# Designing a minibinder for an HTH merR-type domain protein

The target is the HTH merR-type domain-containing protein of Actinoplanes ferrugineus.

Target sequence: MRGTVAVAWSITEVAQMAGVTSRTLRHYDAIGLLTPAYLGANGYRFYEQPQMLHRDRVEALRVHQEWLRTEQQRLARLAATVARTIKHLDLQLLRSGVAPEAPEALDVIAEHHRAVARHWSPDTASYAGLGEMYLSDPQYRARYDVQDPALAQYYRDAITAFAQQRLN

Starting binder: SAEEEEKVLKFKLRIFRQMFQDGLKKYDEAVAGAGDPDSREYIEELRDFIDYAFDPMLITLQQLKELKARQ

All structures and outcomes here are computed, not measured, and each design is scored at its predicted interface.

## 1. Y27F

Y27F scores far below the starting design, which remains the incumbent. In the binder's first helix, Y27 rests against target L33. Phenylalanine keeps the ring, yet the model cannot place the variant confidently. The hydroxyl appears to matter, although the contacts do not show why.

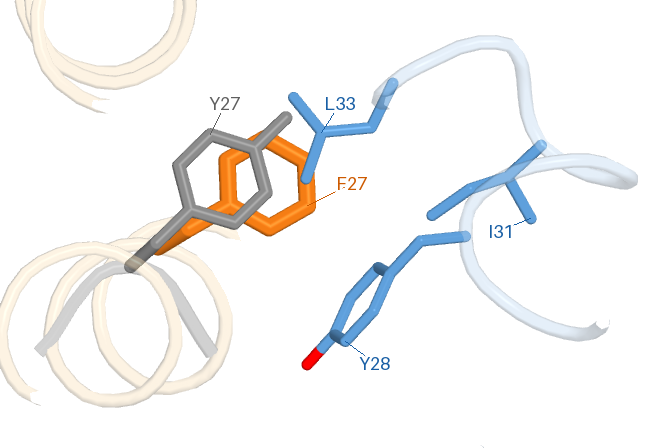
Y27F beside target Y28, I31 and L33, with the old side chain gray, the new one orange and target residues blue. The close-ups each come from a single predicted structure, whose polar contacts are dashed; a bond that most other predictions lack is treated as absent in the text.

## 2. R47W and M57H

With R47W and M57H, both in the second helix, the binder is predicted to bind far worse. R47 hydrogen-bonds to the backbone of target G32 and lies along L33, while M57 covers target M17 and A18. No reliable pose emerges. Losing arginine's reach or putting a polar ring on a nonpolar patch could be responsible.

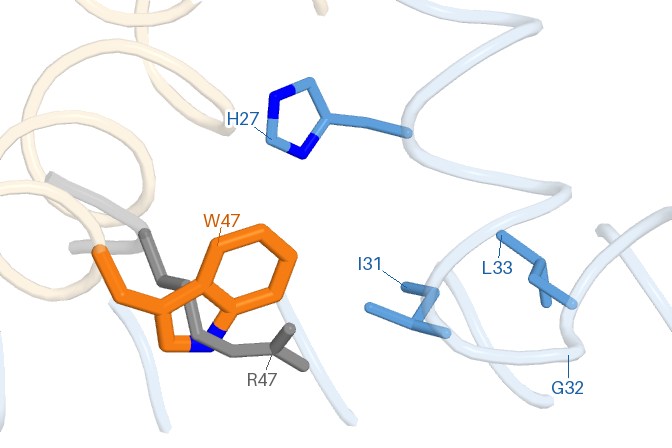
R47W with target H27, I31, G32 and L33.

## 3. K12H and M19W

The modelled interface deteriorates sharply with K12H and M19W, leaving the binder's placement uncertain. K12 touches target M133 and forms a salt bridge with D137, which a shorter, mostly neutral histidine is unlikely to keep. M19 meets target W120, where tryptophan may be too bulky.

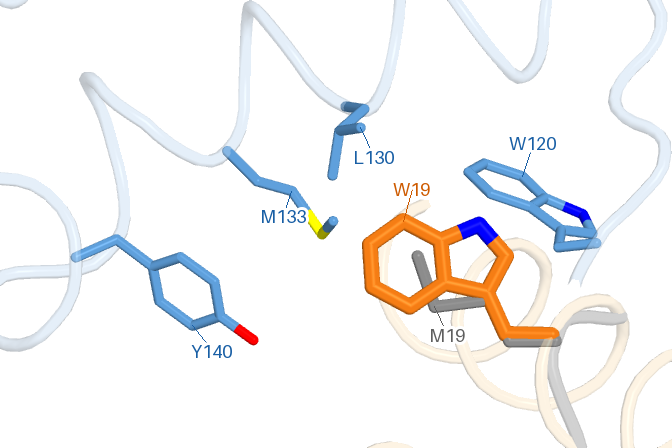
M19W, laid onto the earlier design's pose, with target W120, L130, M133 and Y140.

## 4. F54L and Q62I

F54L with Q62I scores about level with the incumbent and is not kept. F54 sits among target V14, L34 and Y47, whereas leucine finds no lasting contact. I62 retains target W9 but loses V7, and binder K65 leaves W9. The contacts do not explain why these losses cost so little.

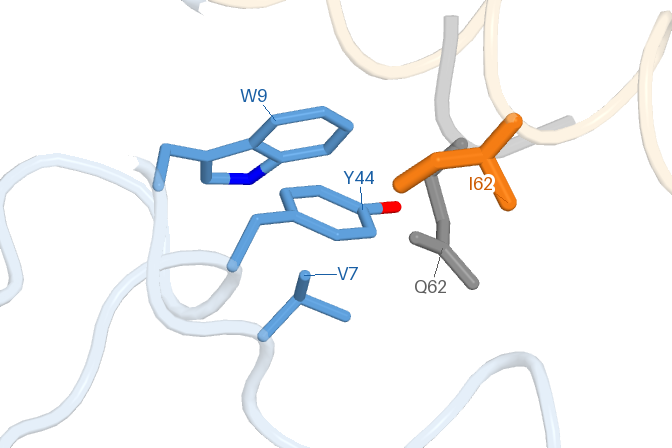
Q62I with target V7, W9 and Y44.

## 5. L46Y and F54K

L46Y and F54K make the binder much less likely to bind, by the model, which finds no dependable pose. Tyrosine may crowd target H119, where L46 sits, and lysine brings charge to the nonpolar site of F54. Since leucine was tolerated at 54, losing the ring seems an insufficient explanation.

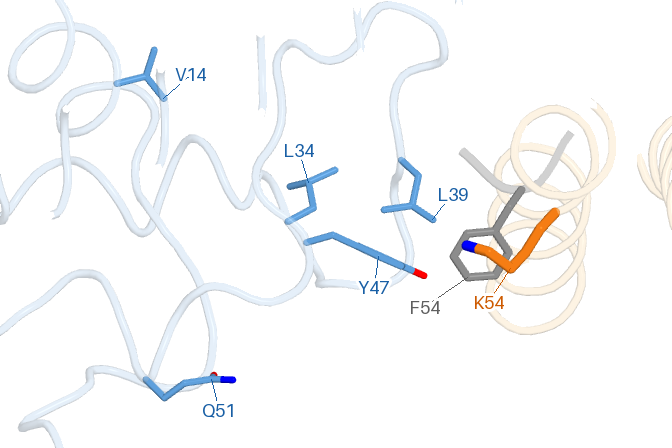
F54K with target V14, L34, L39, Y47 and Q51.

## 6. D55A and L61K

D55A with L61K leaves the score essentially unchanged, so the incumbent stays. Alanine touches target P50, where D55 had no persistent partner. K61 meets target W9 and M17 just as leucine does, probably through the hydrocarbon part of its side chain.

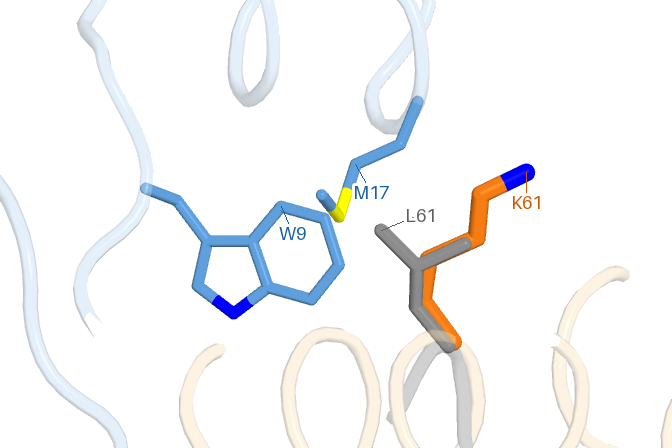
L61K with target W9 and M17.

## 7. R17L and F49T

The variant with R17L and F49T is far inferior by the score and cannot be positioned with confidence. Binder R17 touches target A18 and hydrogen-bonds to the backbone of M17, a bond leucine's side chain cannot make. Threonine offers much less surface than F49 to target H119 and W120. Either loss could matter.

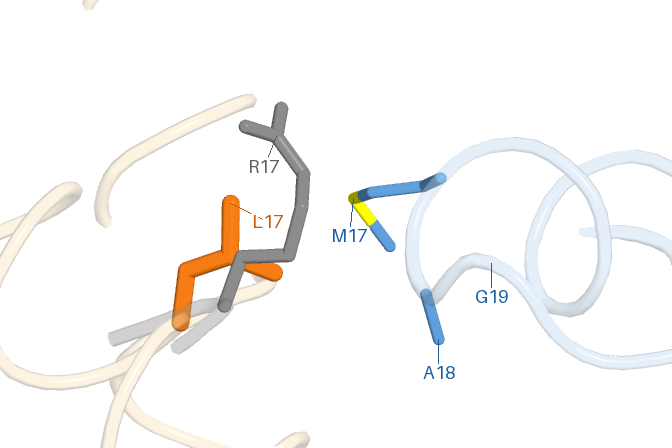
R17L with target M17, A18 and G19.

## 8. L61K

L61K alone is predicted to bind about as well as the incumbent and is not adopted. Lysine again preserves contact with target W9 and M17. Elsewhere, binder R17 gains packing against target M17, and binder K12 loses M133. Together with trial 6, this suggests that D55A is also close to neutral.

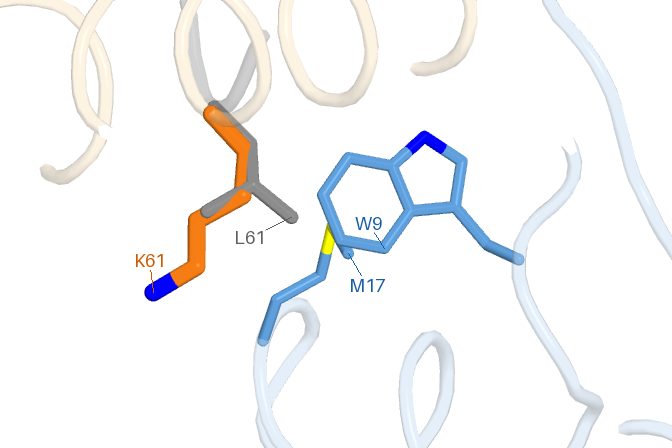
L61K with target W9 and M17.

## 9. M19Q and D22G

The modelled interface improves with M19Q and D22G, and this variant becomes the incumbent. Glutamine keeps methionine's contact with target W120. Glycine only grazes H119 and W120, giving up the aspartate's hydrogen bond to the S121 backbone.

Binder K26 gains a hydrogen bond to the backbone of target A117, while binder I15 loses W120, Q18 loses its hydrogen bond to W120, and L58 loses M17. Removing a nearby acid may free K26, but neither substitution is tested alone.

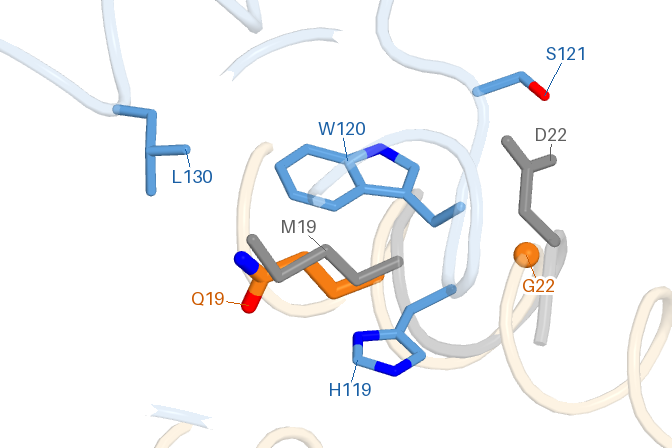
D22G and M19Q with target H119, W120, S121 and L130.

## 10. G22Q and D51W

G22Q with D51W scores below the incumbent. Q22 restores packing on target W120 and the S121 backbone bond, and binder I15 and Q18 regain their W120 interactions. Where D51 only brushes target L34 and R74, tryptophan settles against L34 and hydrogen-bonds to the L33 backbone.

However, binder K26 loses its bond to A117, L46 loses H119, and K65 loses a salt bridge with target E13. The added contacts apparently fail to repay those displaced.

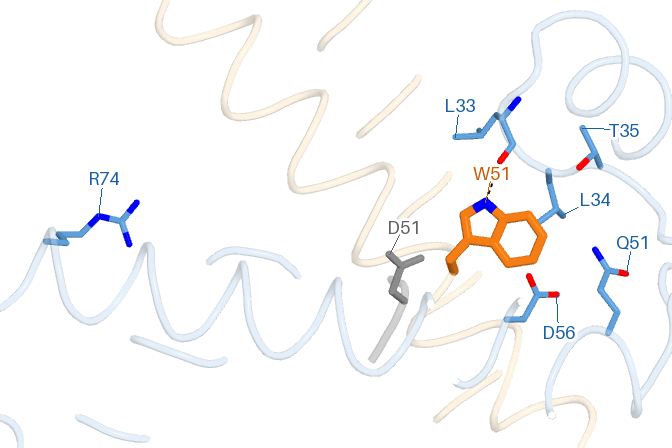
D51W with target L33, L34, T35, Q51, D56 and R74.

## 11. D28I and Q62E

Predicted binding is far worse with D28I and Q62E, and the pose becomes uncertain. Isoleucine cannot reproduce the hydrogen bond from binder D28 to target Y28. Glutamate places a charge against target V7 and W9, where neutral glutamine sits. Both are plausible liabilities.

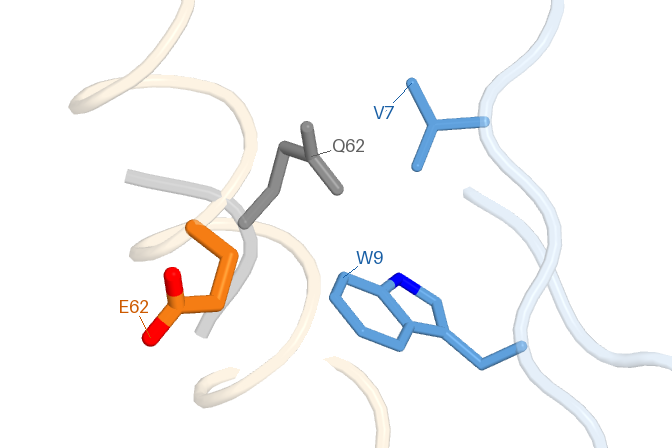
Q62E, laid onto the earlier design's pose, with target V7 and W9.

## 12. F16H and P56E

F16H with P56E is superior by the score and is carried forward. Histidine keeps a ring against target M133. P56 has no regular target contact and E56 only skims Q139, while binder K65 loses its salt bridge to target E13. The contacts do not account for the gain, though replacing proline may steady the second helix.

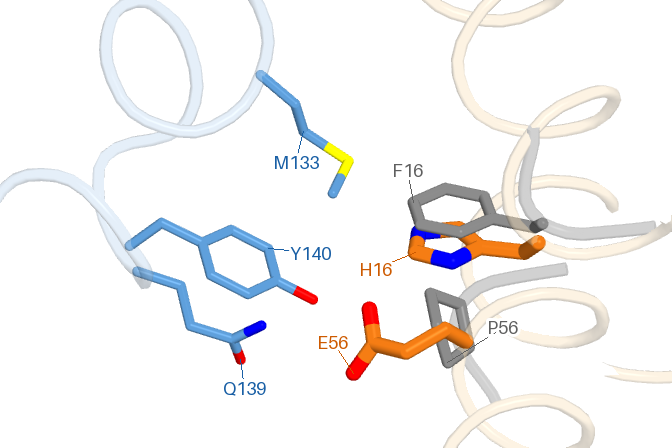
F16H and P56E with target M133, Q139 and Y140.

## 13. H16I and D28V

H16I and D28V score far below the incumbent. Neither new residue holds a contact: position 16 loses target M133, and position 28 loses both packing and hydrogen bonding with target Y28. Binder I15 also leaves S126. Both nonpolar replacements of D28 accompany large drops, implicating its hydrogen bond, though neither comes alone.

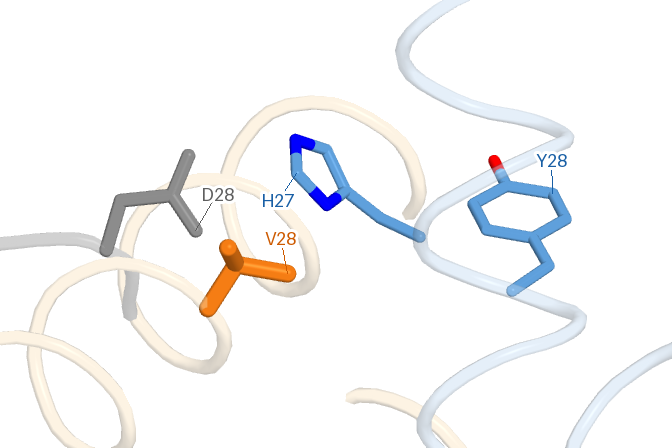
D28V with target H27 and Y28.

## 14. L46F and Y52E

By the model, L46F with Y52E is far less likely to bind, and no convincing pose remains. In the incumbent, Y52 lies against target L78 and Y140 and hydrogen-bonds to the latter. Glutamate removes that aromatic surface. As in trial 5, a ring at 46 may also crowd target H119.

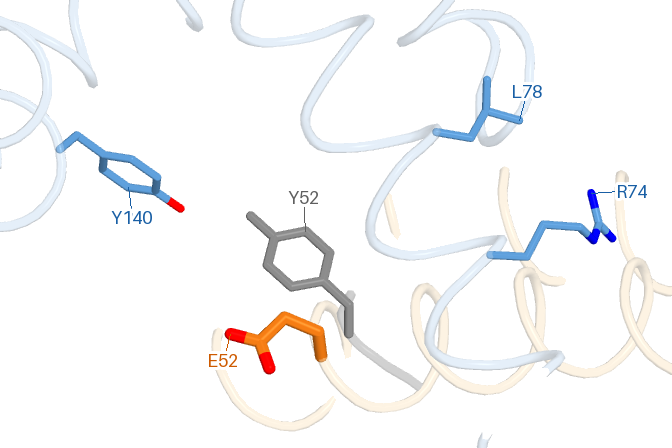
Y52E with target R74, L78 and Y140.

## 15. E44Q and D55F

The modelled interface deteriorates with E44Q and D55F. E44 has no stable partner, and glutamine scarcely reaches target R74. In this incumbent, D55 touches target P50 and forms a salt bridge with R74. Phenylalanine exchanges that bridge for broader packing across Q49, P50 and Q51, and binder E45 loses packing on H119. Removing two acids near R74 may outweigh the added surface.

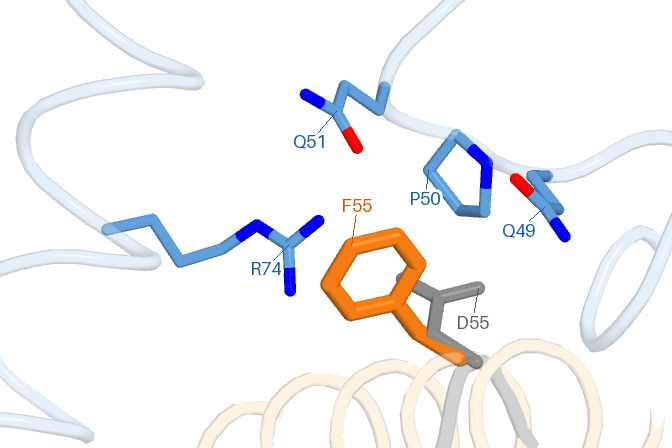
D55F with target Q49, P50, Q51 and R74.

## 16. F11H

F11H is predicted to bind better and becomes the incumbent. Phenylalanine only rests on target G129. Histidine hydrogen-bonds to its backbone and also reaches E132 and M133. Binder V8 gains target S136, I15 trades S126 for L130, and K26 gains a hydrogen bond to S121. This substitution earns the credit alone, probably because a polar ring can both pack and bond to the backbone exposed at a glycine.

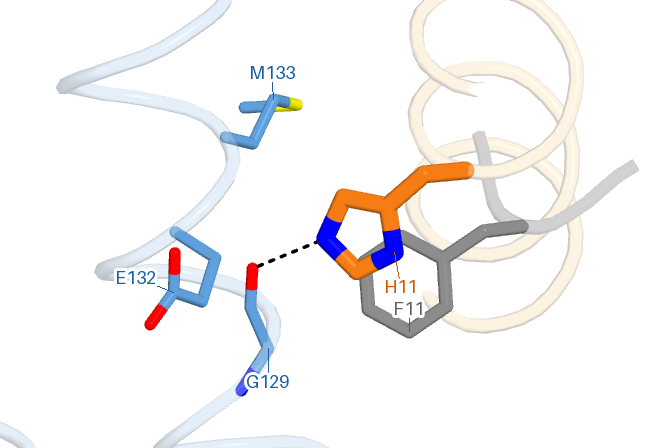
F11H with target G129, E132 and M133.

## 17. Q18L and D51R

Q18L with D51R scores above the incumbent and is kept. Leucine retains target W120 but gives up glutamine's hydrogen bond to S126. Position 51 stays peripheral, lightly touching target L33, L34 and R77 before, and L34 and T35 after. A nonpolar partner may suit W120, but the two effects cannot be separated.

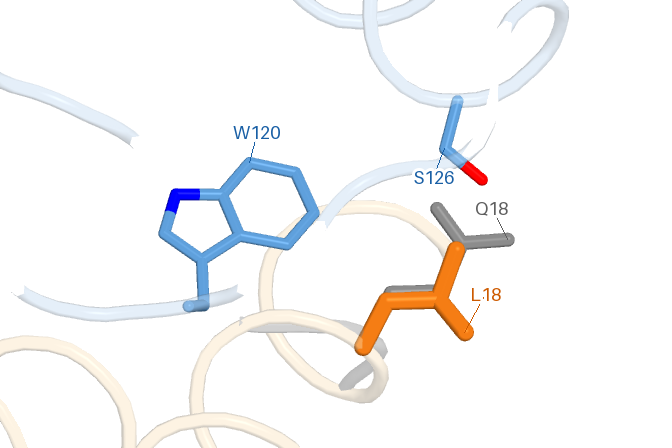
Q18L with target W120 and S126.

## The final design

The best design carries F11H, F16H, Q18L, M19Q, D22G, D51R and P56E. It scores far above the start, and its predicted interface is confident.

Final binder: SAEEEEKVLKHKLRIHRLQFQGGLKKYDEAVAGAGDPDSREYIEELRDFIRYAFDEMLITLQQLKELKARQ

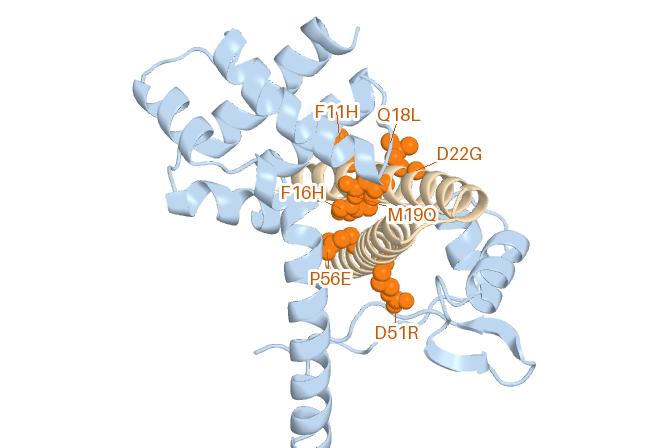
The final complex, with the target pale blue, the binder pale orange and side chains that differ from the start as orange spheres.

## What this target wants

The predictions favor packing supported by specific polar contacts. Along target G129 to D137, the binder benefits from a hydrogen-bonding ring at 11, and keeps nonpolar I15, a ring at 16 and a positive charge at 12. Target H119 and W120 are covered by binder L18, Q19, K26, L46 and F49, with glycine at 22 possibly leaving room for K26.

Binder Y27 and I50 cover target L33, F20 and F54 meet L34, and Y52 engages L78 and Y140. Binder R17, Q21, Y42 and R47 bond to target backbone, while acids at 28, 45 and 48 pair with target Y28, R118 and R77. Position 61 accepts leucine or lysine against target W9.

The clearest change to avoid is removing the Y27 hydroxyl. Paired substitutions also argue, less directly, against nonpolar residues at 17 and 28, aromatic ones at 46, 47 and 55, tryptophan at 19, a small residue at 49, and charge at 52, 54 or 62. Extra contacts alone do not ensure better predicted binding.